User: The target is the phosphocarrier protein HPr from Halanaerobiaceae, and the binder is an 88-residue minibinder.

Target sequence: MKHLQQQVVEIRNKTGIHARSASTLVQKANSFYSEISLVYEGKEADAKSILAVMSLGIDYGREVVVKAEGEDEEFAIKTLTEFINDLEDGE

Starting binder: SSEEEDEKFKEKLIKELEELLRKAKKQGNEKLAKQVEILLKYLREDEFNKPTAELVKEVLQALAKMFPKFKDELEKIKKLVVEFIAKQ

Computed backbone of the complex, before any changes:
Amino acid sequence: MKHLQQQVVEIRNKTGIHARSASTLVQKANSFYSEISLVYEGKEADAKSILAVMSLGIDYGREVVVKAEGEDEEFAIKTLTEFINDLEDGE
Amino acid sequence: SSEEEDEKFKEKLIKELEELLRKAKKQGNEKLAKQVEILLKYLREDEFNKPTAELVKEVLQALAKMFPKFKDELEKIKKLVVEFIAKQ
Repeated sequence: MKHLQQQVVEIRNKTGIHARSASTLVQKANSFYSEISLVYEGKEADAKSILAVMSLGIDYGREVVVKAEGEDEEFAIKTLTEFINDLEDGE
Repeated sequence: SSEEEDEKFKEKLIKELEELLRKAKKQGNEKLAKQVEILLKYLREDEFNKPTAELVKEVLQALAKMFPKFKDELEKIKKLVVEFIAKQ
């Protein structure tokens, strides 16, 4: 059976998800067994791929959907959404 | 820079990344190998220009942080991209 979790997260840090924060997000995503994707402005990217995540151009004041499917999907969603929610200036 | 020069640099970049991919596979680093394969697919399918080179530079920088054992090799490739960008 497939399990799917998703959650919408607002991008509150002014830098968005680029370079340093993208690399950290991808590292965290790679620690999970689940398939994980980010949906941004109608585009979907594999959260375990640094190129895919950076190509989304996730920006301040927009929303991203975090999706996870797999054994640890709930923990993956919680961890990644908390990471995105906790981004501050200098990210 | 002309489109011919951009394509010639792109071919050089692809060859450097293919060598990195071979080393990553030989060392059993499947996570790095996967990232490099994705980057290679991107380069083979899209036009190579200054915006693309800037993205590739940032990806290589991120990979060097993620895979410290390959930092020197990744930084070498990034330097080539930085030099290409500077000539634009």

Which part of HPr is the site?

Reply: It takes in the target's helical residues A19, R20, S23, V26, Q27, N30, I50, L51, M54 and S55, plus K48 and S49 in a loop. The starting binder has no reliable placement on HPr. All structures, and all verdicts on whether a swap helps, harms or preserves binding, are computed rather than measured.

User: What does Q35S/A62W do to the starting binder?

Reply: It is expected to reduce affinity. A polar side chain on the binder's helix 2 shortens, and a small one on helix 3 becomes very bulky. Neither design docks convincingly, so contacts cannot explain the difference. The start remains the baseline, meaning the best design so far.

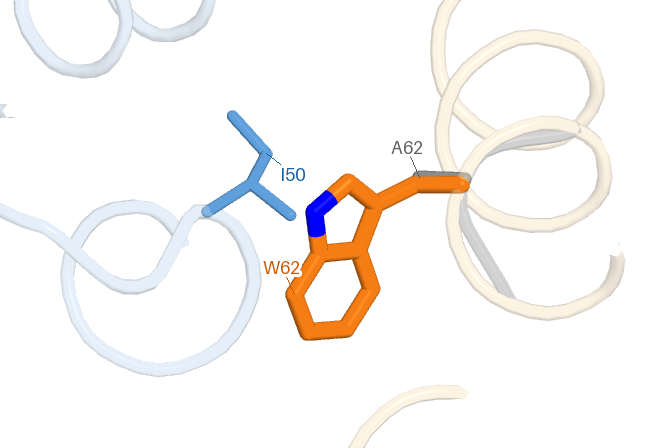
A62W near target I50, with the old binder laid onto the new pose, the old side chain gray, the new one orange and the target blue. Dashes in these pictures mark polar contacts in a single prediction; the description keeps to bonds found in a majority of the models.

User: And K31L/E58D?

Reply: This design is predicted to bind far better, and it becomes the baseline. The binder now has a defined pose, with L31 on helix 2 resting against target N30 and D58 on helix 3 grazing target M54. Losing a flexible positive charge or shortening an acid beside a hydrophobic residue could each help, but their effects cannot be separated.

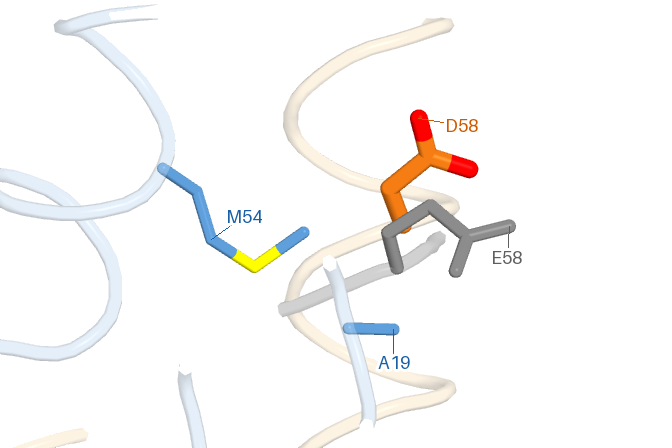
E58D with target A19 and M54.

User: How does L55F/M66Q compare with that?

Reply: It is a much poorer predicted binder. On helix 3, the baseline's L55 sits against target L51, M54 and S55, and its M66 against target S23 and Q27. The variant docks differently, with F55 meeting target A19 and M54 and Q66 finding no lasting partner. Either the larger ring or the polar replacement for methionine may spoil the fit.

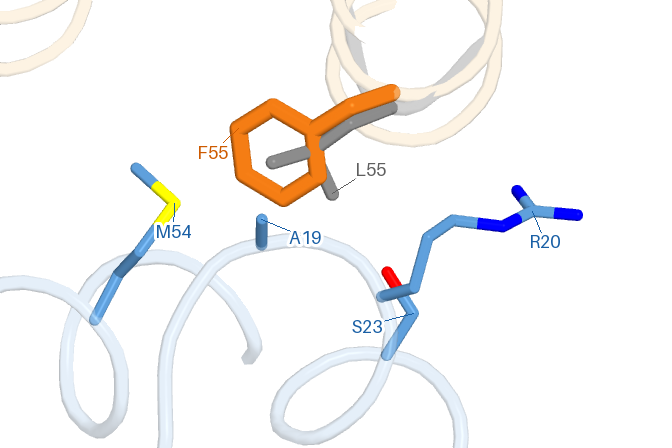
L55F with target A19, R20, S23 and M54, the old binder laid onto the new pose.

User: What about L39A/D58T?

Reply: The pair is expected to reduce affinity greatly. In the baseline, L39 on helix 2 only brushes target L51, as D58 does target M54, yet the variant has no dependable pose. Such light contacts do not readily explain so large a loss.

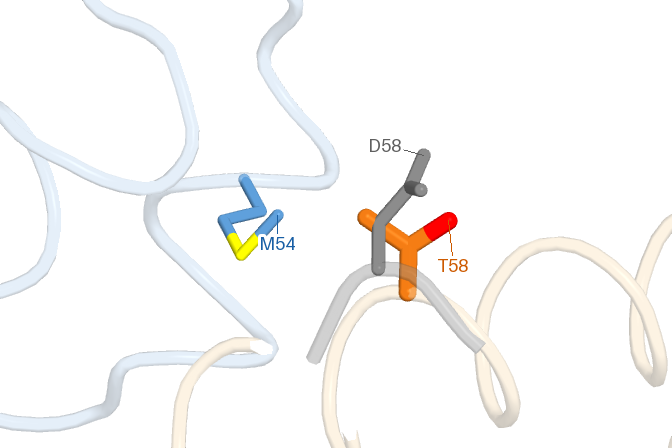
D58T beside target M54.

User: What happens with E45T/V56M?

Reply: This is expected to enhance affinity, and both swaps join the baseline. Neither position 45 on helix 2 nor 56 on helix 3 holds a target contact, before or after. Elsewhere, binder L31 gains target Q27, while binder A62 loses target I50. The benefit may be indirect, perhaps through how the helices settle together.

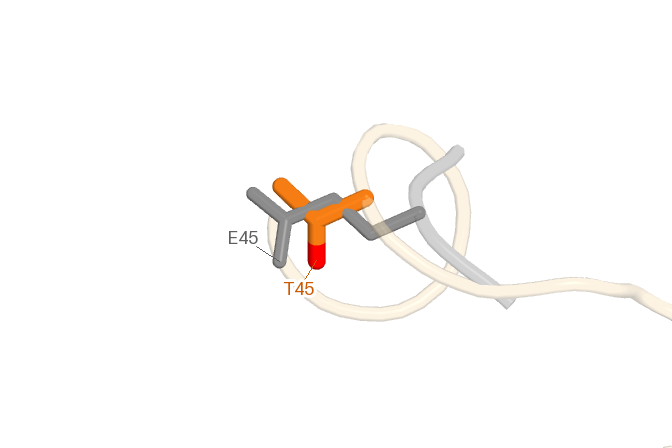
E45T, with no target residue close enough to be drawn.

User: And L39W/L63K?

Reply: The design is predicted to bind far worse. Binder L39 now lies against target L51, and L63 on helix 3 against target I50, but the swaps leave the placement uncertain. Tryptophan may crowd the interface, and lysine would put a charge against a hydrophobic side chain. Either could be responsible.

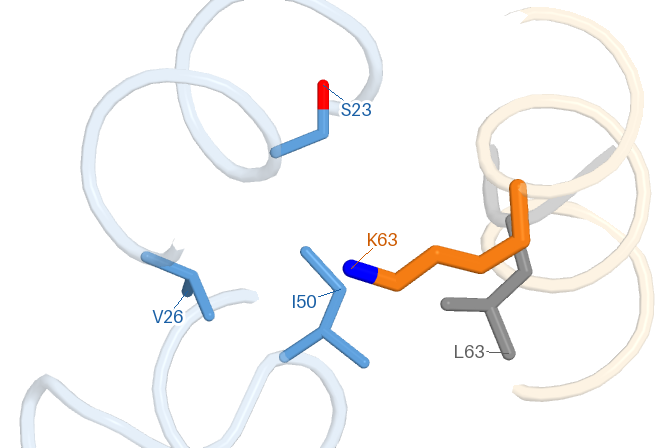
L63K with target S23, V26 and I50, the variant laid onto the earlier design's pose.

User: How does L31Q/K65R fare?

Reply: It is a poorer predicted binder. Binder Q31 keeps leucine's contact with target N30 but loses Q27. On helix 3, R65 leans on target R20 while retaining the like-charge pairing that lysine has there. Binder A62 and M66 both pick up target I50, apparently without making up the difference.

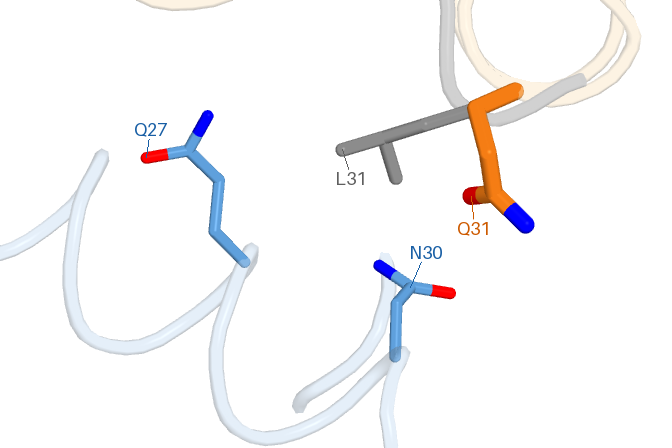
L31Q with target Q27 and N30.

User: What does L39I/A62K do?

Reply: It is expected to reduce affinity sharply. The baseline has L39 against target L51 and A62 against target A19, whereas the variant cannot be placed with confidence. A long, charged lysine may not fit where alanine sits, although isoleucine's different branching could also matter.

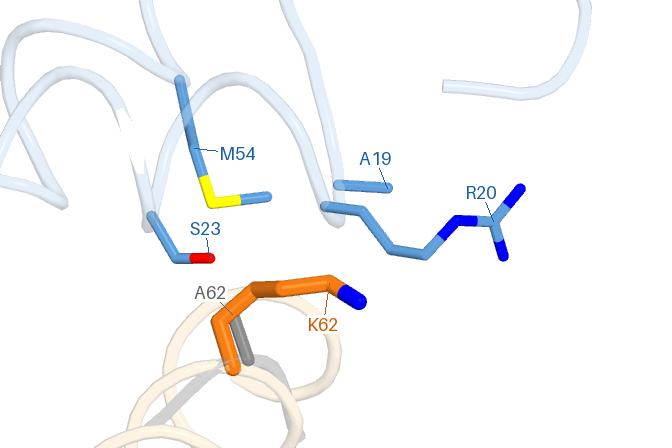
A62K with target A19, R20, S23 and M54.

User: And A62V alone?

Reply: Predicted affinity is about the same, so the baseline keeps alanine. Valine reaches beyond target A19 to S23, I50 and M54, while binder L31 loses target Q27. There seems to be room for a slightly larger hydrophobic residue, but extra contacts do not automatically make a better design.

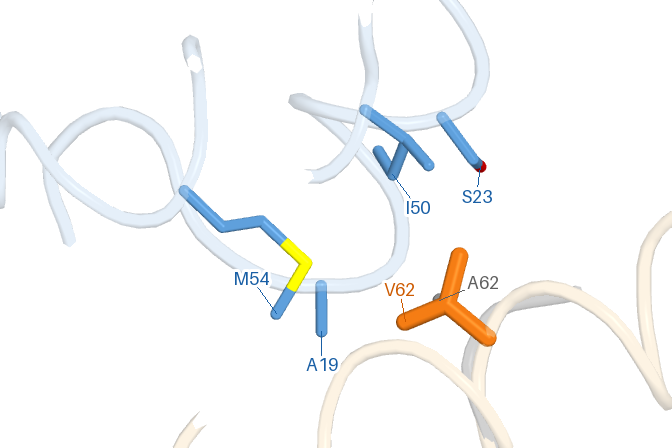
A62V with target A19, S23, I50 and M54.

User: What about K34N?

Reply: It is predicted to bind worse. K34 on helix 2 hydrogen-bonds to target N30, whereas asparagine makes no persistent contact, and binder L31 also loses target Q27. Asparagine can form hydrogen bonds too, so the likely problem is its shorter reach.

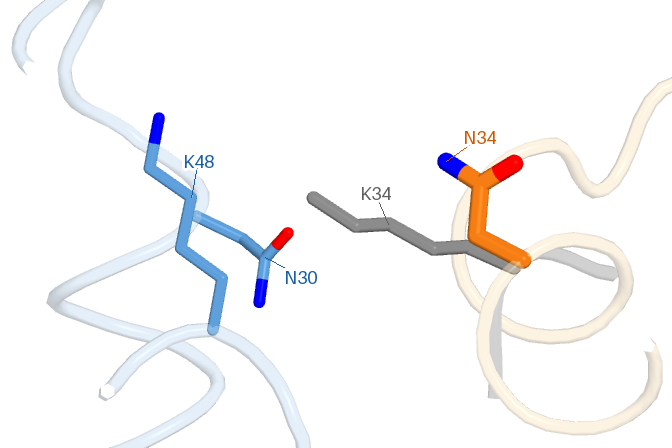
K34N with target N30 and K48.

User: What is the effect of K65S?

Reply: Predicted binding is essentially unchanged, and the baseline stays. Serine removes the positive charge near target R20 but does not engage the target itself. Relieving that repulsion appears to be insufficient on its own.

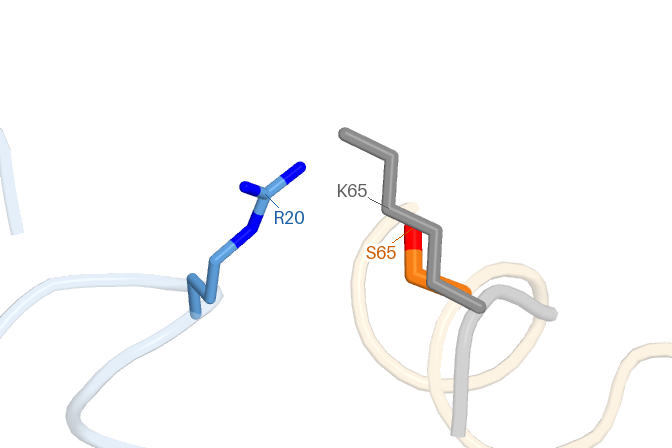
K65S beside target R20.

User: How about L31Y/Y42F?

Reply: This is a far poorer predicted binder. Binder Y31 retains target Q27 and N30, adds V26 and hydrogen-bonds to the backbone of S23. On helix 2, F42 meets target L51 just as tyrosine does. However, binder L63 loses target I50, so the interface may shift at the expense of hydrophobic packing. Neither swap can be blamed alone.

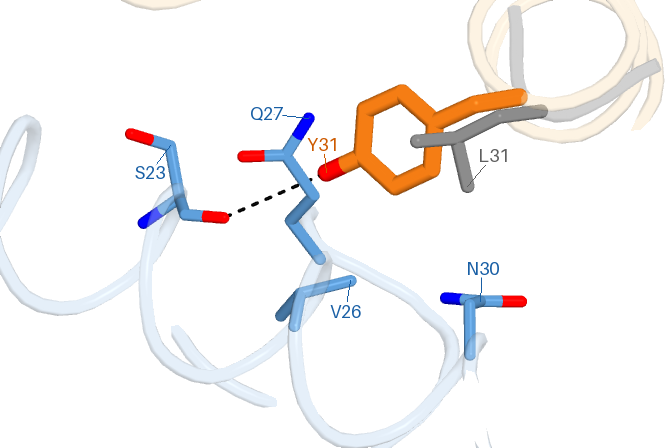
L31Y with target S23, V26, Q27 and N30.

User: And L55F/A62L?

Reply: The design is predicted to bind much worse. Binder F55 keeps leucine's partners, target L51, M54 and S55, and L62 extends from target A19 to S23, I50 and M54. These contacts do not explain the loss, though two enlarged side chains beside target M54 might crowd it. Both designs containing L55F fare badly, but neither isolates it.

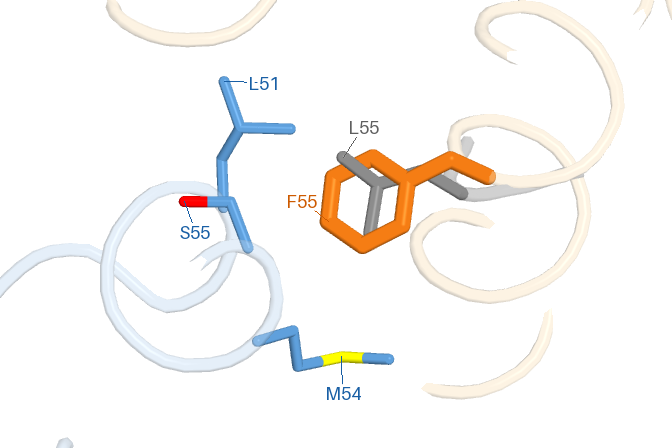
L55F with target L51, M54 and S55.

User: What comes of D58S/L63I?

Reply: It is expected to reduce affinity. Binder S58 skims target M54 as aspartate does, I63 keeps leucine's contact with target I50, and binder A62 gains I50. The contacts offer no clear cause. One possibility is that isoleucine, which branches close to the backbone, suits helix 3 less well than leucine.

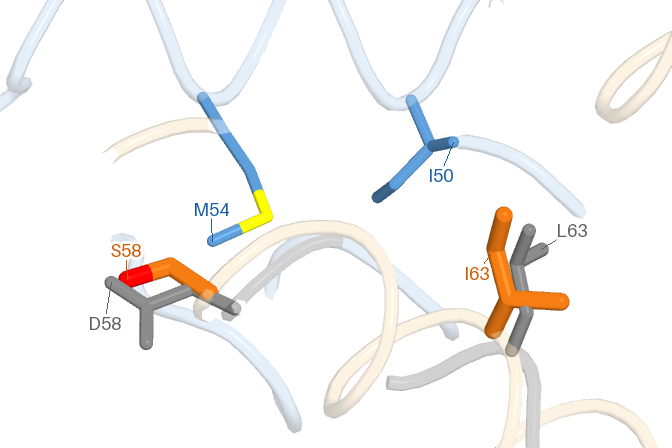
L63I and D58S with target I50 and M54.

User: What does L39Y do by itself?

Reply: It gives a much poorer predicted binder. Tyrosine still touches target L51, while binder L31 loses target Q27. This single swap shows that position 39 is sensitive, and suggests that leucine's size and shape matter more than simply reaching L51. That fits the losses in the paired designs with alanine, tryptophan or isoleucine here.

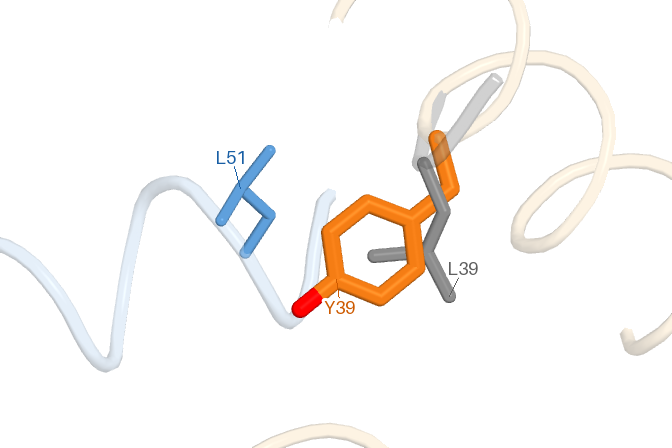
L39Y beside target L51.

User: And K34W/M66H?

Reply: The design is predicted to bind far worse. It adopts another pose, giving up the hydrogen bond from K34 to target N30 and the contacts of M66 with target S23 and Q27. Instead, W34 lies against target R20, and H66 just reaches target G57 and D59. Either swap could drive the move.

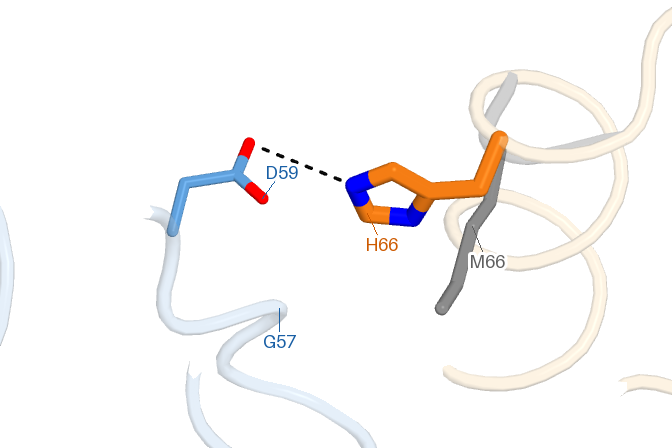
M66H with target G57 and D59, the old binder laid onto the new pose.

User: How does L63D fare?

Reply: It is expected to reduce affinity greatly. Leucine covers target I50, and with aspartate there is no trustworthy pose. Burying a charge against a hydrophobic residue is costly, which would also fit the design containing L63K.

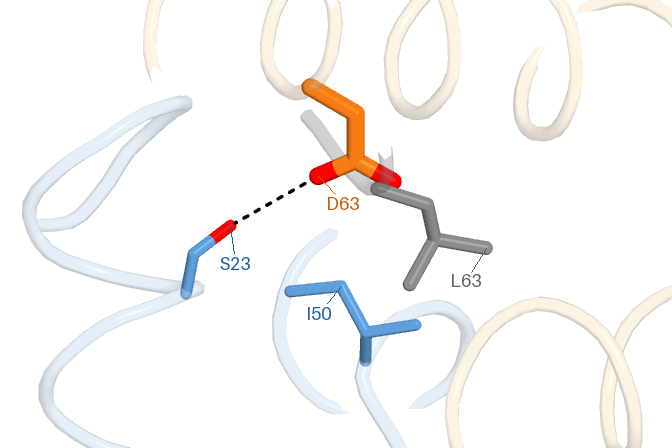
L63D with target S23 and I50.

User: What about K65F?

Reply: It is a better predicted binder and becomes the baseline. Where lysine puts a like charge near target R20, phenylalanine lies against both A19 and R20. Binder A62 gains target I50 and binder M66 gains V26 and I50, while binder L31 loses Q27 and binder L55 loses S55. Since serine also removes the charge without a benefit, the gain probably comes from the ring's packing. An aromatic face is a good chemical partner for arginine.

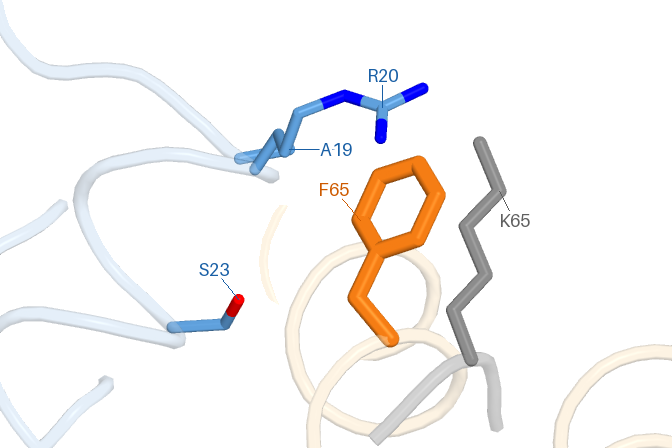
K65F with target A19, R20 and S23.

User: Which design is best overall?

Reply: The one carrying K31L/E45T/V56M/E58D/K65F. It is predicted to bind far better than the start, with a confidently modelled interface.

Final binder: SSEEEDEKFKEKLIKELEELLRKAKKQGNELLAKQVEILLKYLRTDEFNKPTAELMKDVLQALAFMFPKFKDELEKIKKLVVEFIAKQ

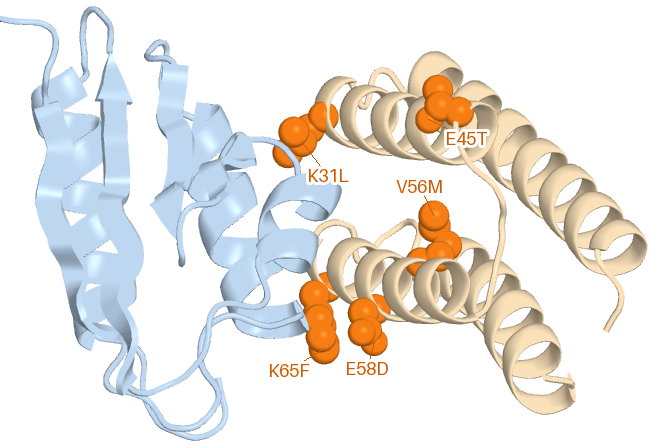
The whole final complex, with the target pale blue, the binder pale orange and the side chains that differ from the start as orange spheres.

User: What does this target want from a binder?

Reply: The predictions favor a hydrophobic face, built from helices 2 and 3, over target I50, L51 and M54. Binder I38, L39 and Y42 gather around L51, binder L55 and V59 span L51 and M54, and binder A62, L63 and M66 cover I50. Leucine is the preferred residue among those tried at 39 and 63, and tentatively at 55. Position 62 accepts a small side chain, alanine or valine.

Around that patch, the predictions favor an aromatic ring at binder 65 against target A19 and R20, and a long hydrogen-bond donor such as lysine at 34 to reach target N30. Binder Q35 hydrogen-bonds to the target backbone at K48 and I50. It looks worth keeping, as do binder L31, T45, M56, D58 and M66, though the evidence for each comes only from paired swaps.

They disfavor a charge at binder 63, a large ring at 39 and a shorter side chain at 34. With less certainty, they also disfavor extra bulk at 55, anything larger than valine at 62, and polar replacements at 66. Side chains that fit the hydrophobic patch appear to matter more than ones that merely touch more of it.